# Reading a minibinder interface on shikimate kinase

A phenylalanine projects from a helix of the target, shikimate kinase from Flavobacteriaceae, in a site that also takes in nearby strands and loops.

Target sequence: MKIVLVGYMASGKSTVGRLLARQLGVEFIDLDDYIEQHQKKSIKTIFSEKGEIFFRKLEHQMLAEVLEKEKSIILSTGGGTPCYGTNMVTILNQSDHSIYLNLSIPNLVERISKEKDNRPLVKNIADEELPEFIGKHLFERRPYYLQAKHILDCNNLDAETVVGRIKELL

Starting minibinder: MLTEVEKQVEIILKEAMEFYKKYGKVEGAKKFMKPLAKILGIEYEYDEDEPFDEEEFMETLEKMLEFLEKKRENQ

Backbone model:
């Protein structure tokens, strides 16, 4: 069984994914971590050394590789993964369940602002400009997330509750 | 009665309307509407070559929300 979690940064994909995998007794994979392990380099370094086109081709290859494994897995993707190339089509065709972890713009802003210095994309954006940036960026990405088999409201829910809701979808 | 996915679409549509009213035109606004229309079973066609029409966009959002409101009230 292949379960894929998609959603914007700070939506809790890895936290929820690890907890779900533990409860189901299956492997958890974070795609970004999988890519970094395979390359023995951070994604930032891959971008700076080889560029975005190379990274997106690699990302597609690694996504397909993970989904073709014989074992049951919970896969957490990067926020951009569904939005490039044929990746969302691959997710839909090669997973049993794809789940968009949906958070509102205000809740995303709140979570992201607490970790802003650790997130290069938003590090240099003023706090008062963050809602507009995140909202516009989410508008560009949501068309891909909305293609997921399931859309789950995660607003004001802790990770254990979200996992419980996911298990009801399975 | 609304399905769970229709409830999520309603939340997203309301958020989009409020965001657009505050910040204005956003890139990919037409592309954003297509998967929502598909989920709701509403026909939505757009021409990427046509200029963005703010009034048409807002009317489309309002029509989708009215569709959901009527479905919610349906006994």

The structures and binding outcomes here all come from computation, not measurement.

That phenylalanine is F139. Target residues in the site are numbered 100 or above, and lower numbers belong to the 75-residue binder. Each mutant is made from and compared with the baseline, the best design so far.

## Around target F139 and P143

Q: After A16→D in helix 1, how well does the binder bind?

A: Far less well, by prediction. A16 rests against target F139, and the mutant has no reliable bound pose. Burying a carboxylate against that ring is probably costly.

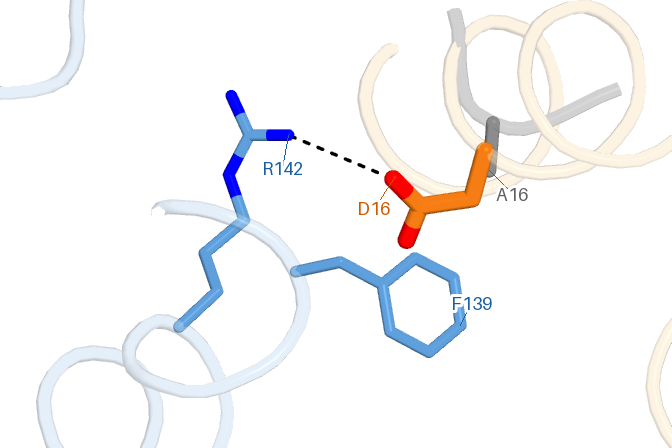
A16→D, with the old side chain gray, the new one orange, and target F139 and R142 blue. In every panel, a dashed line is a polar contact in that particular model; the text counts only contacts that most of the models share.

Q: Is F19→N in helix 1 enhancing, neutral or detrimental?

A: Strongly detrimental to predicted affinity. F19 spans target I105, E132, G135, K136 and F139, while the mutant cannot be placed with confidence. This baseline seems to depend on that broad packing.

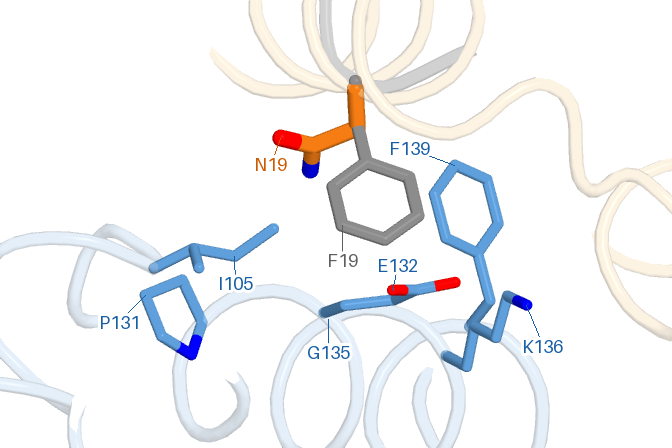
F19→N, laid onto the earlier pose, near target I105, K136 and F139.

Q: Is binding better after K31→W in helix 2?

A: No, it is predicted to be about the same. Tryptophan keeps the contact with target P143 and reaches Y144, but the extra surface brings no evident reward. K31 stays.

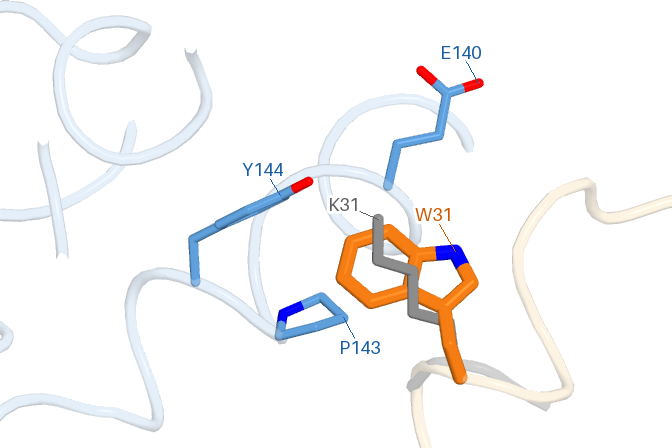
K31→W beside target E140, P143 and Y144.

Q: Does F32→I in helix 2 damage binding?

A: No, modelled binding holds steady. Isoleucine retains target F139 and R142 and adds P143 and L146, while binder I12 loses N102. A ring appears dispensable here, but the baseline keeps F32.

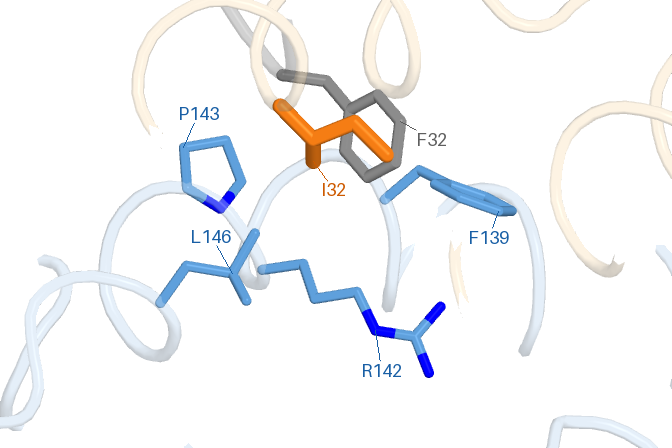
F32→I among target F139, R142, P143 and L146.

## Along helix 1 and its neighbours

Q: Is there any benefit from Y23→N, late in helix 1, together with K31→L?

A: None; the pair is a predicted liability. Y23 lies against target E132, which asparagine only grazes, whereas leucine still meets P143. That points to position 23, though the pair cannot settle it.

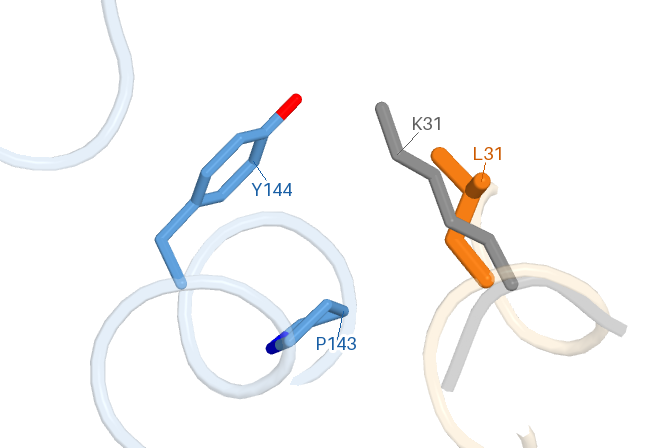
K31→L beside target P143 and Y144.

Q: How does the binder fare after Q8→R in helix 1?

A: It is expected to bind less well. Glutamine contacts I151 and D153 on a target strand and hydrogen-bonds to the D153 backbone. Arginine keeps I151 and bonds to its backbone instead, losing D153, so the shorter amide may fit this strand better.

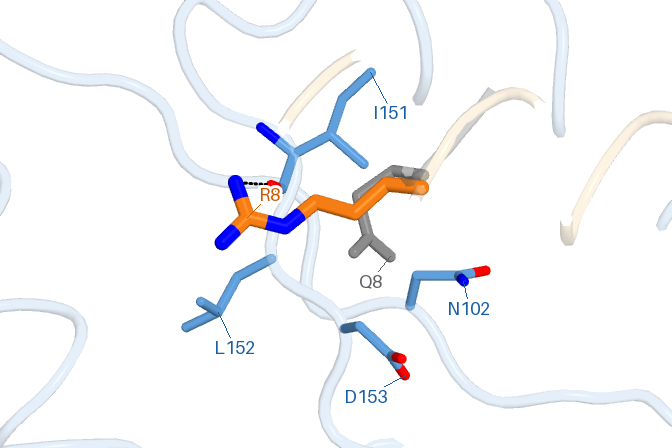
Q8→R beside target I151, L152 and D153.

Q: How would you classify I12→Y with E15→V, both in helix 1?

A: As severely detrimental in the prediction. I12 packs against target N102 and R142, while E15 touches S104 and I105, hydrogen-bonds to the I105 backbone and forms a salt bridge with R142. The mutant has no dependable pose. Valine cannot make those polar bonds and tyrosine may crowd the site, but their effects are not separated.

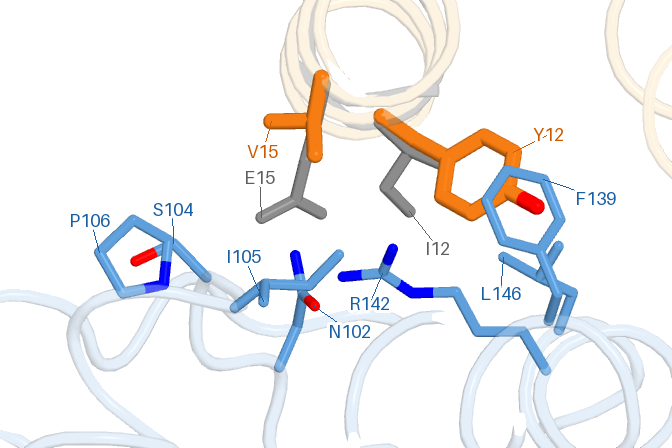
I12→Y and E15→V, laid onto the earlier pose, near target N102, I105 and R142.

Q: Does F19→L improve binding, or not?

A: Not at all; computed binding is far worse, and no convincing pose emerges. Leucine is hydrophobic, but probably lacks the reach from target I105 to F139 that the ring gives this baseline.

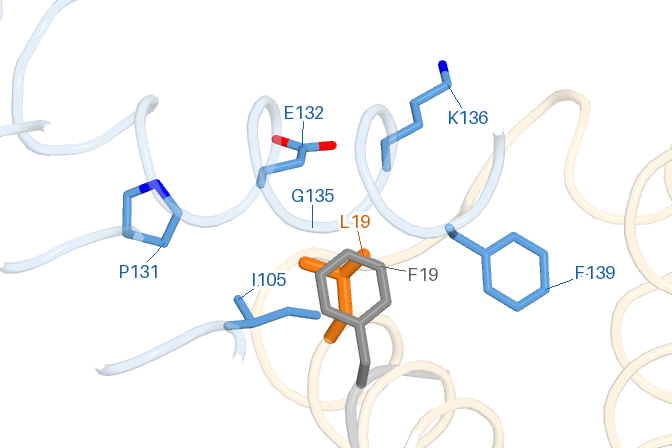
F19→L among target I105, E132, K136 and F139.

Q: Does Y23→I, with E27→L in the following loop, harm binding?

A: It does; predicted binding suffers greatly. In the baseline, Y23 meets target E132 and E27 just brushes E140. The mutant's placement is uncertain, so the contacts cannot say which substitution is responsible.

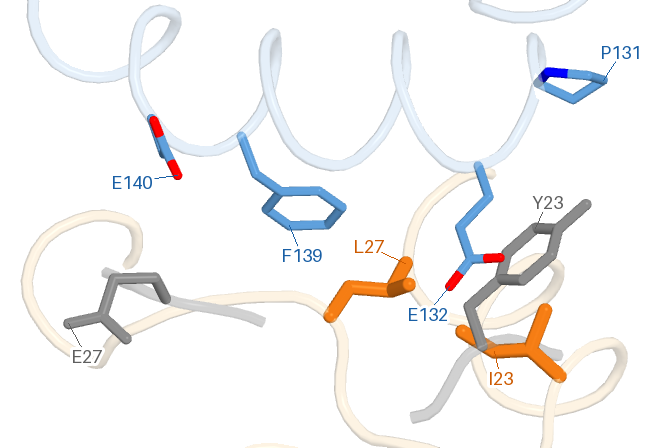
Y23→I and E27→L, laid onto the earlier pose, near target E132 and E140.

Q: Is anything gained from V5→K, early in helix 1?

A: Yes, a predicted benefit. Lysine preserves valine's packing against target I151 and adds hydrogen bonds to the backbone of A148 and K149. Its long chain plausibly delivers an amine to that loop's carbonyls. K5 joins the baseline.

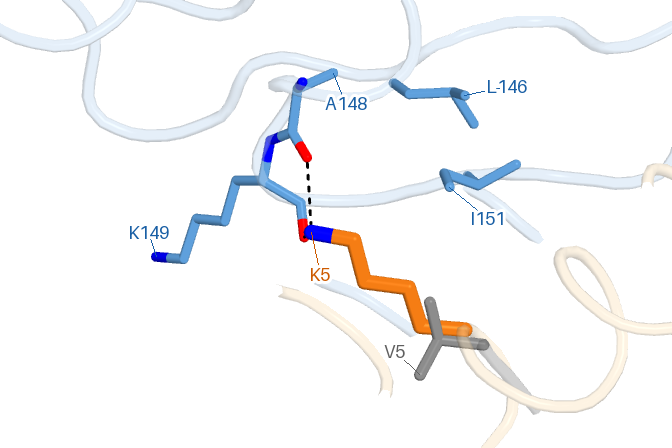
V5→K beside target A148, K149 and I151.

Q: After Y23→S, how well does the binder bind?

A: Less well than before, by prediction. Serine scarcely reaches target E132, where tyrosine packs. With no accompanying substitution, this suggests that the large side chain contributes.

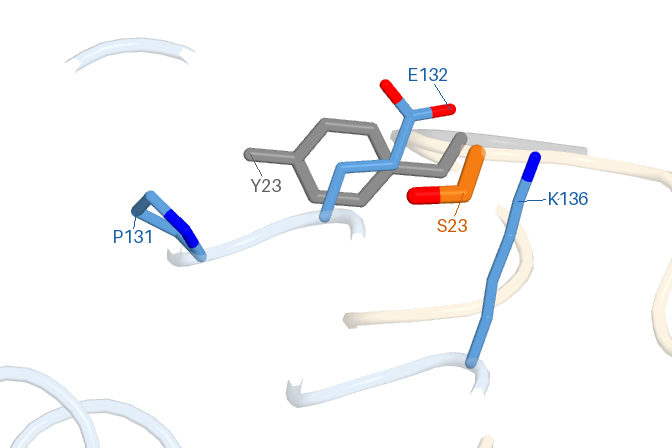
Y23→S near target P131, E132 and K136.

## Across the target helix, from E132 to L146

Q: Is P35→A in helix 2 enhancing, neutral or detrimental?

A: Enhancing, as modelled. Alanine keeps target P143 and L146. Binder F32 and I39 gain L146 and K31 gains Y144, although K5 loses its bond to K149. Removing proline may let the helix settle more closely. A35 is carried forward.

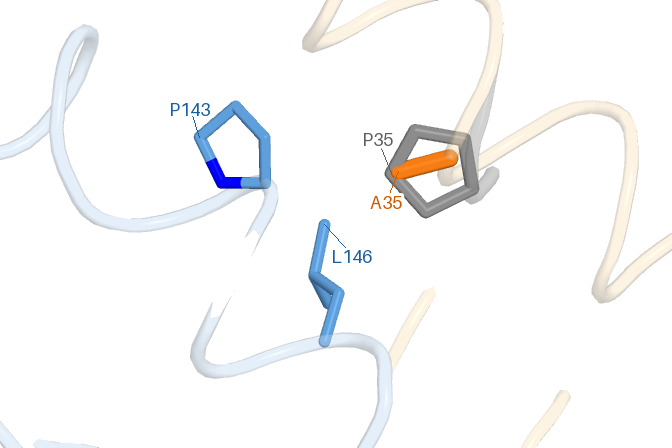
P35→A against target P143 and L146.

Q: Is binding better after K31→P?

A: No, predicted binding is essentially unchanged. Proline keeps target P143 but gives up the packing and hydrogen bond with Y144, and binder Q8 loses its bond to D153. These interactions seem expendable here. The baseline retains K31.

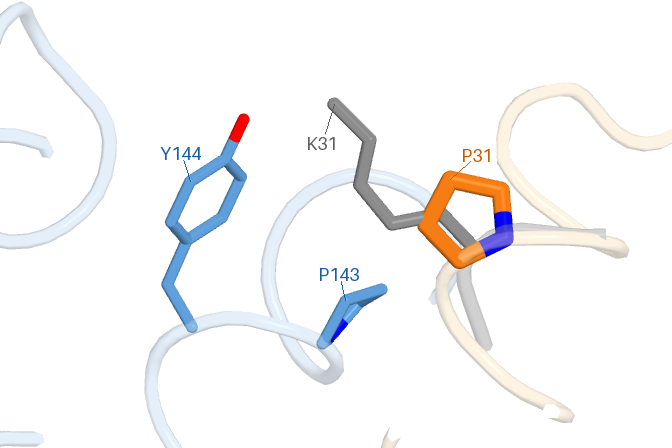
K31→P beside target P143 and Y144.

Q: Does F19→N damage binding now that the baseline carries K5 and A35?

A: It doesn't; computed binding is stable. Asparagine retains only target I105, and Q8 loses its D153 bond. However, the binder's Y23 backbone bonds to K136, A29 meets F139 and F32 meets P143. The same substitution is very damaging in the starting design, so the improved baseline may rely less on this ring. F19 stays.

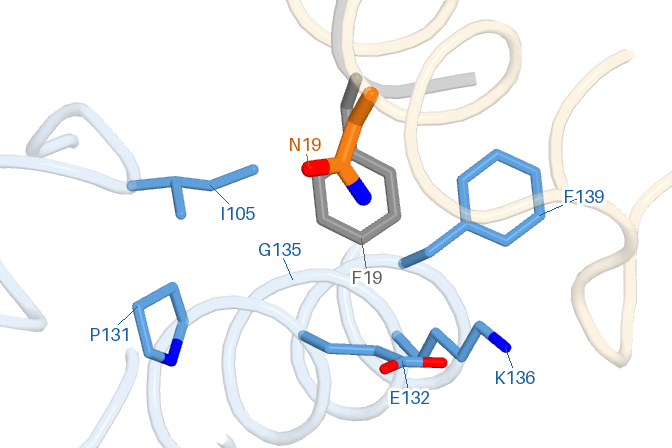
F19→N among target I105, K136 and F139.

Q: Is there any benefit from Y23→F with F32→M?

A: None; binding is predicted to weaken. Phenylalanine still meets target E132, while methionine keeps F139 and R142 but trades L146 for P143. Either the missing tyrosine hydroxyl or the altered packing could be responsible.

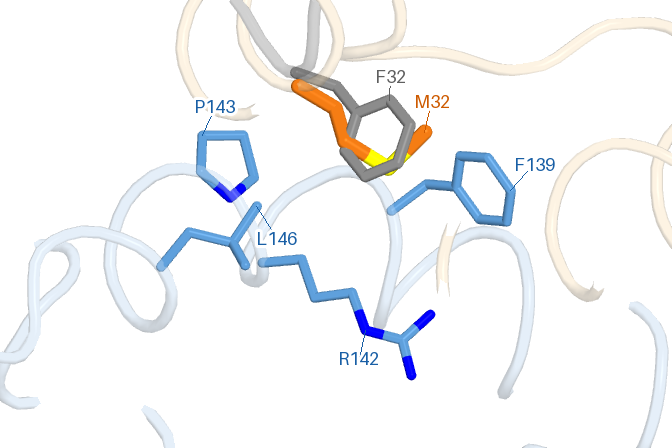
F32→M among target F139, R142, P143 and L146.

Q: How does the binder fare after Y20→V in helix 1 and L36→I in helix 2?

A: It is expected to bind better. Y20 has no consistent target contact, whereas valine reaches F139. Isoleucine keeps leucine's contact with L146. Q8 loses its D153 bond, and K31 no longer packs against Y144. A closer hydrophobic fit may outweigh those losses, though neither substitution can be credited alone. Both enter the baseline.

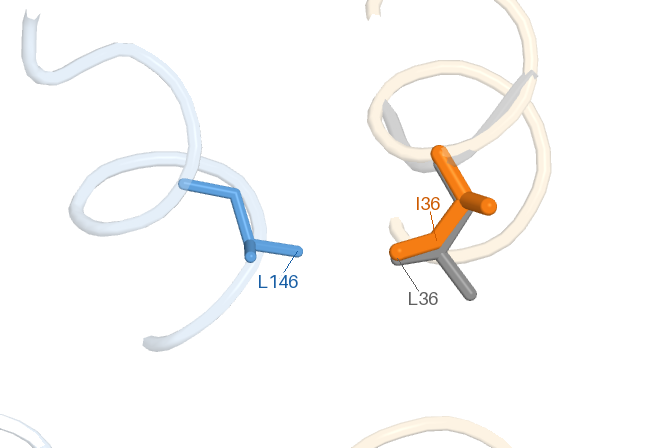
L36→I against target L146.

Q: How would you classify V26→K, in the loop between helices 1 and 2?

A: As detrimental to predicted affinity. Valine leans on target F139, while lysine finds no lasting partner, although K31 regains Y144. Losing nonpolar cover on the ring is the likely cost.

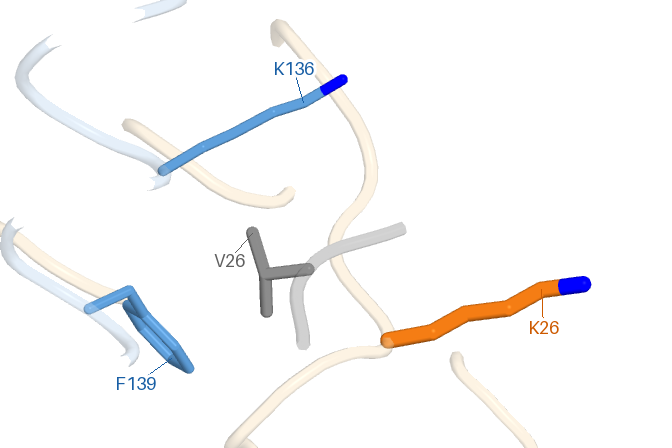
V26→K near target K136 and F139.

Q: Is binding better after I36→W, or not?

A: No, it is predicted to be far worse. Tryptophan contacts target F139 instead of L146, and binder F32, A35 and I39 all lose L146 too. The bulky indole apparently forces a different pose.

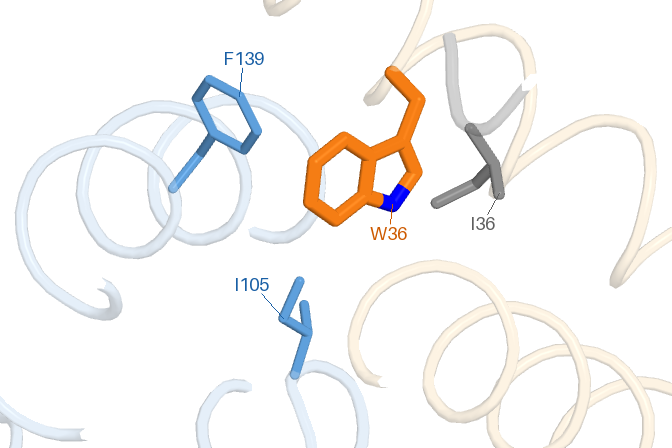
I36→W, with the old binder laid onto the new pose, near target I105 and F139.

## The whole interface

The best design carries V5→K, Y20→V, P35→A and L36→I, and is predicted to bind far better than the start.

Final sequence: MLTEKEKQVEIILKEAMEFVKKYGKVEGAKKFMKAIAKILGIEYEYDEDEPFDEEEFMETLEKMLEFLEKKRENQ

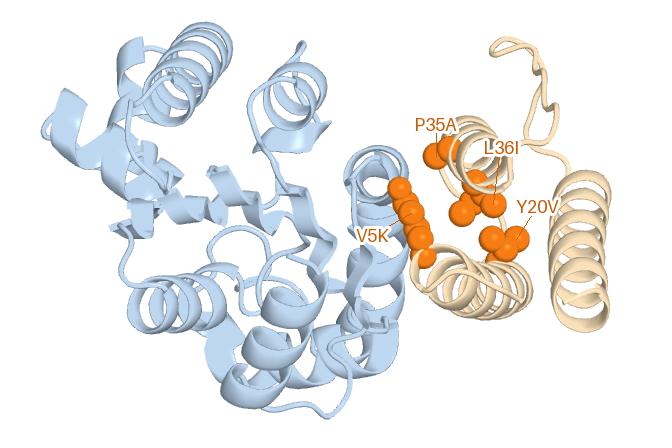
The final complex, with the target pale blue, the binder pale orange and side chains that differ from the start as orange spheres.

The predictions favor nonpolar cover for target F139, supplied by binder A16, V20, V26 and F32, with F57 joining from helix 3. Around target L146 they favor alanine at 35 and a moderately sized aliphatic residue at 36, alongside F32 and I39. Isoleucine also serves at 32, and position 31 tolerates very different side chains.

Along helix 1, they favor lysine at 5 to reach the target's loop backbone, glutamine over arginine at 8, and tyrosine at 23 against E132. Phenylalanine is the safest choice at 19, although its importance depends on the rest of the interface. I12 and E15, changed only together, are best kept for their packing and the salt bridge from E15 to target R142.

The choices to avoid, as modelled, are charged residues facing F139 at 16 or 26, a small polar residue at 23, proline at 35 and a bulky ring at 36.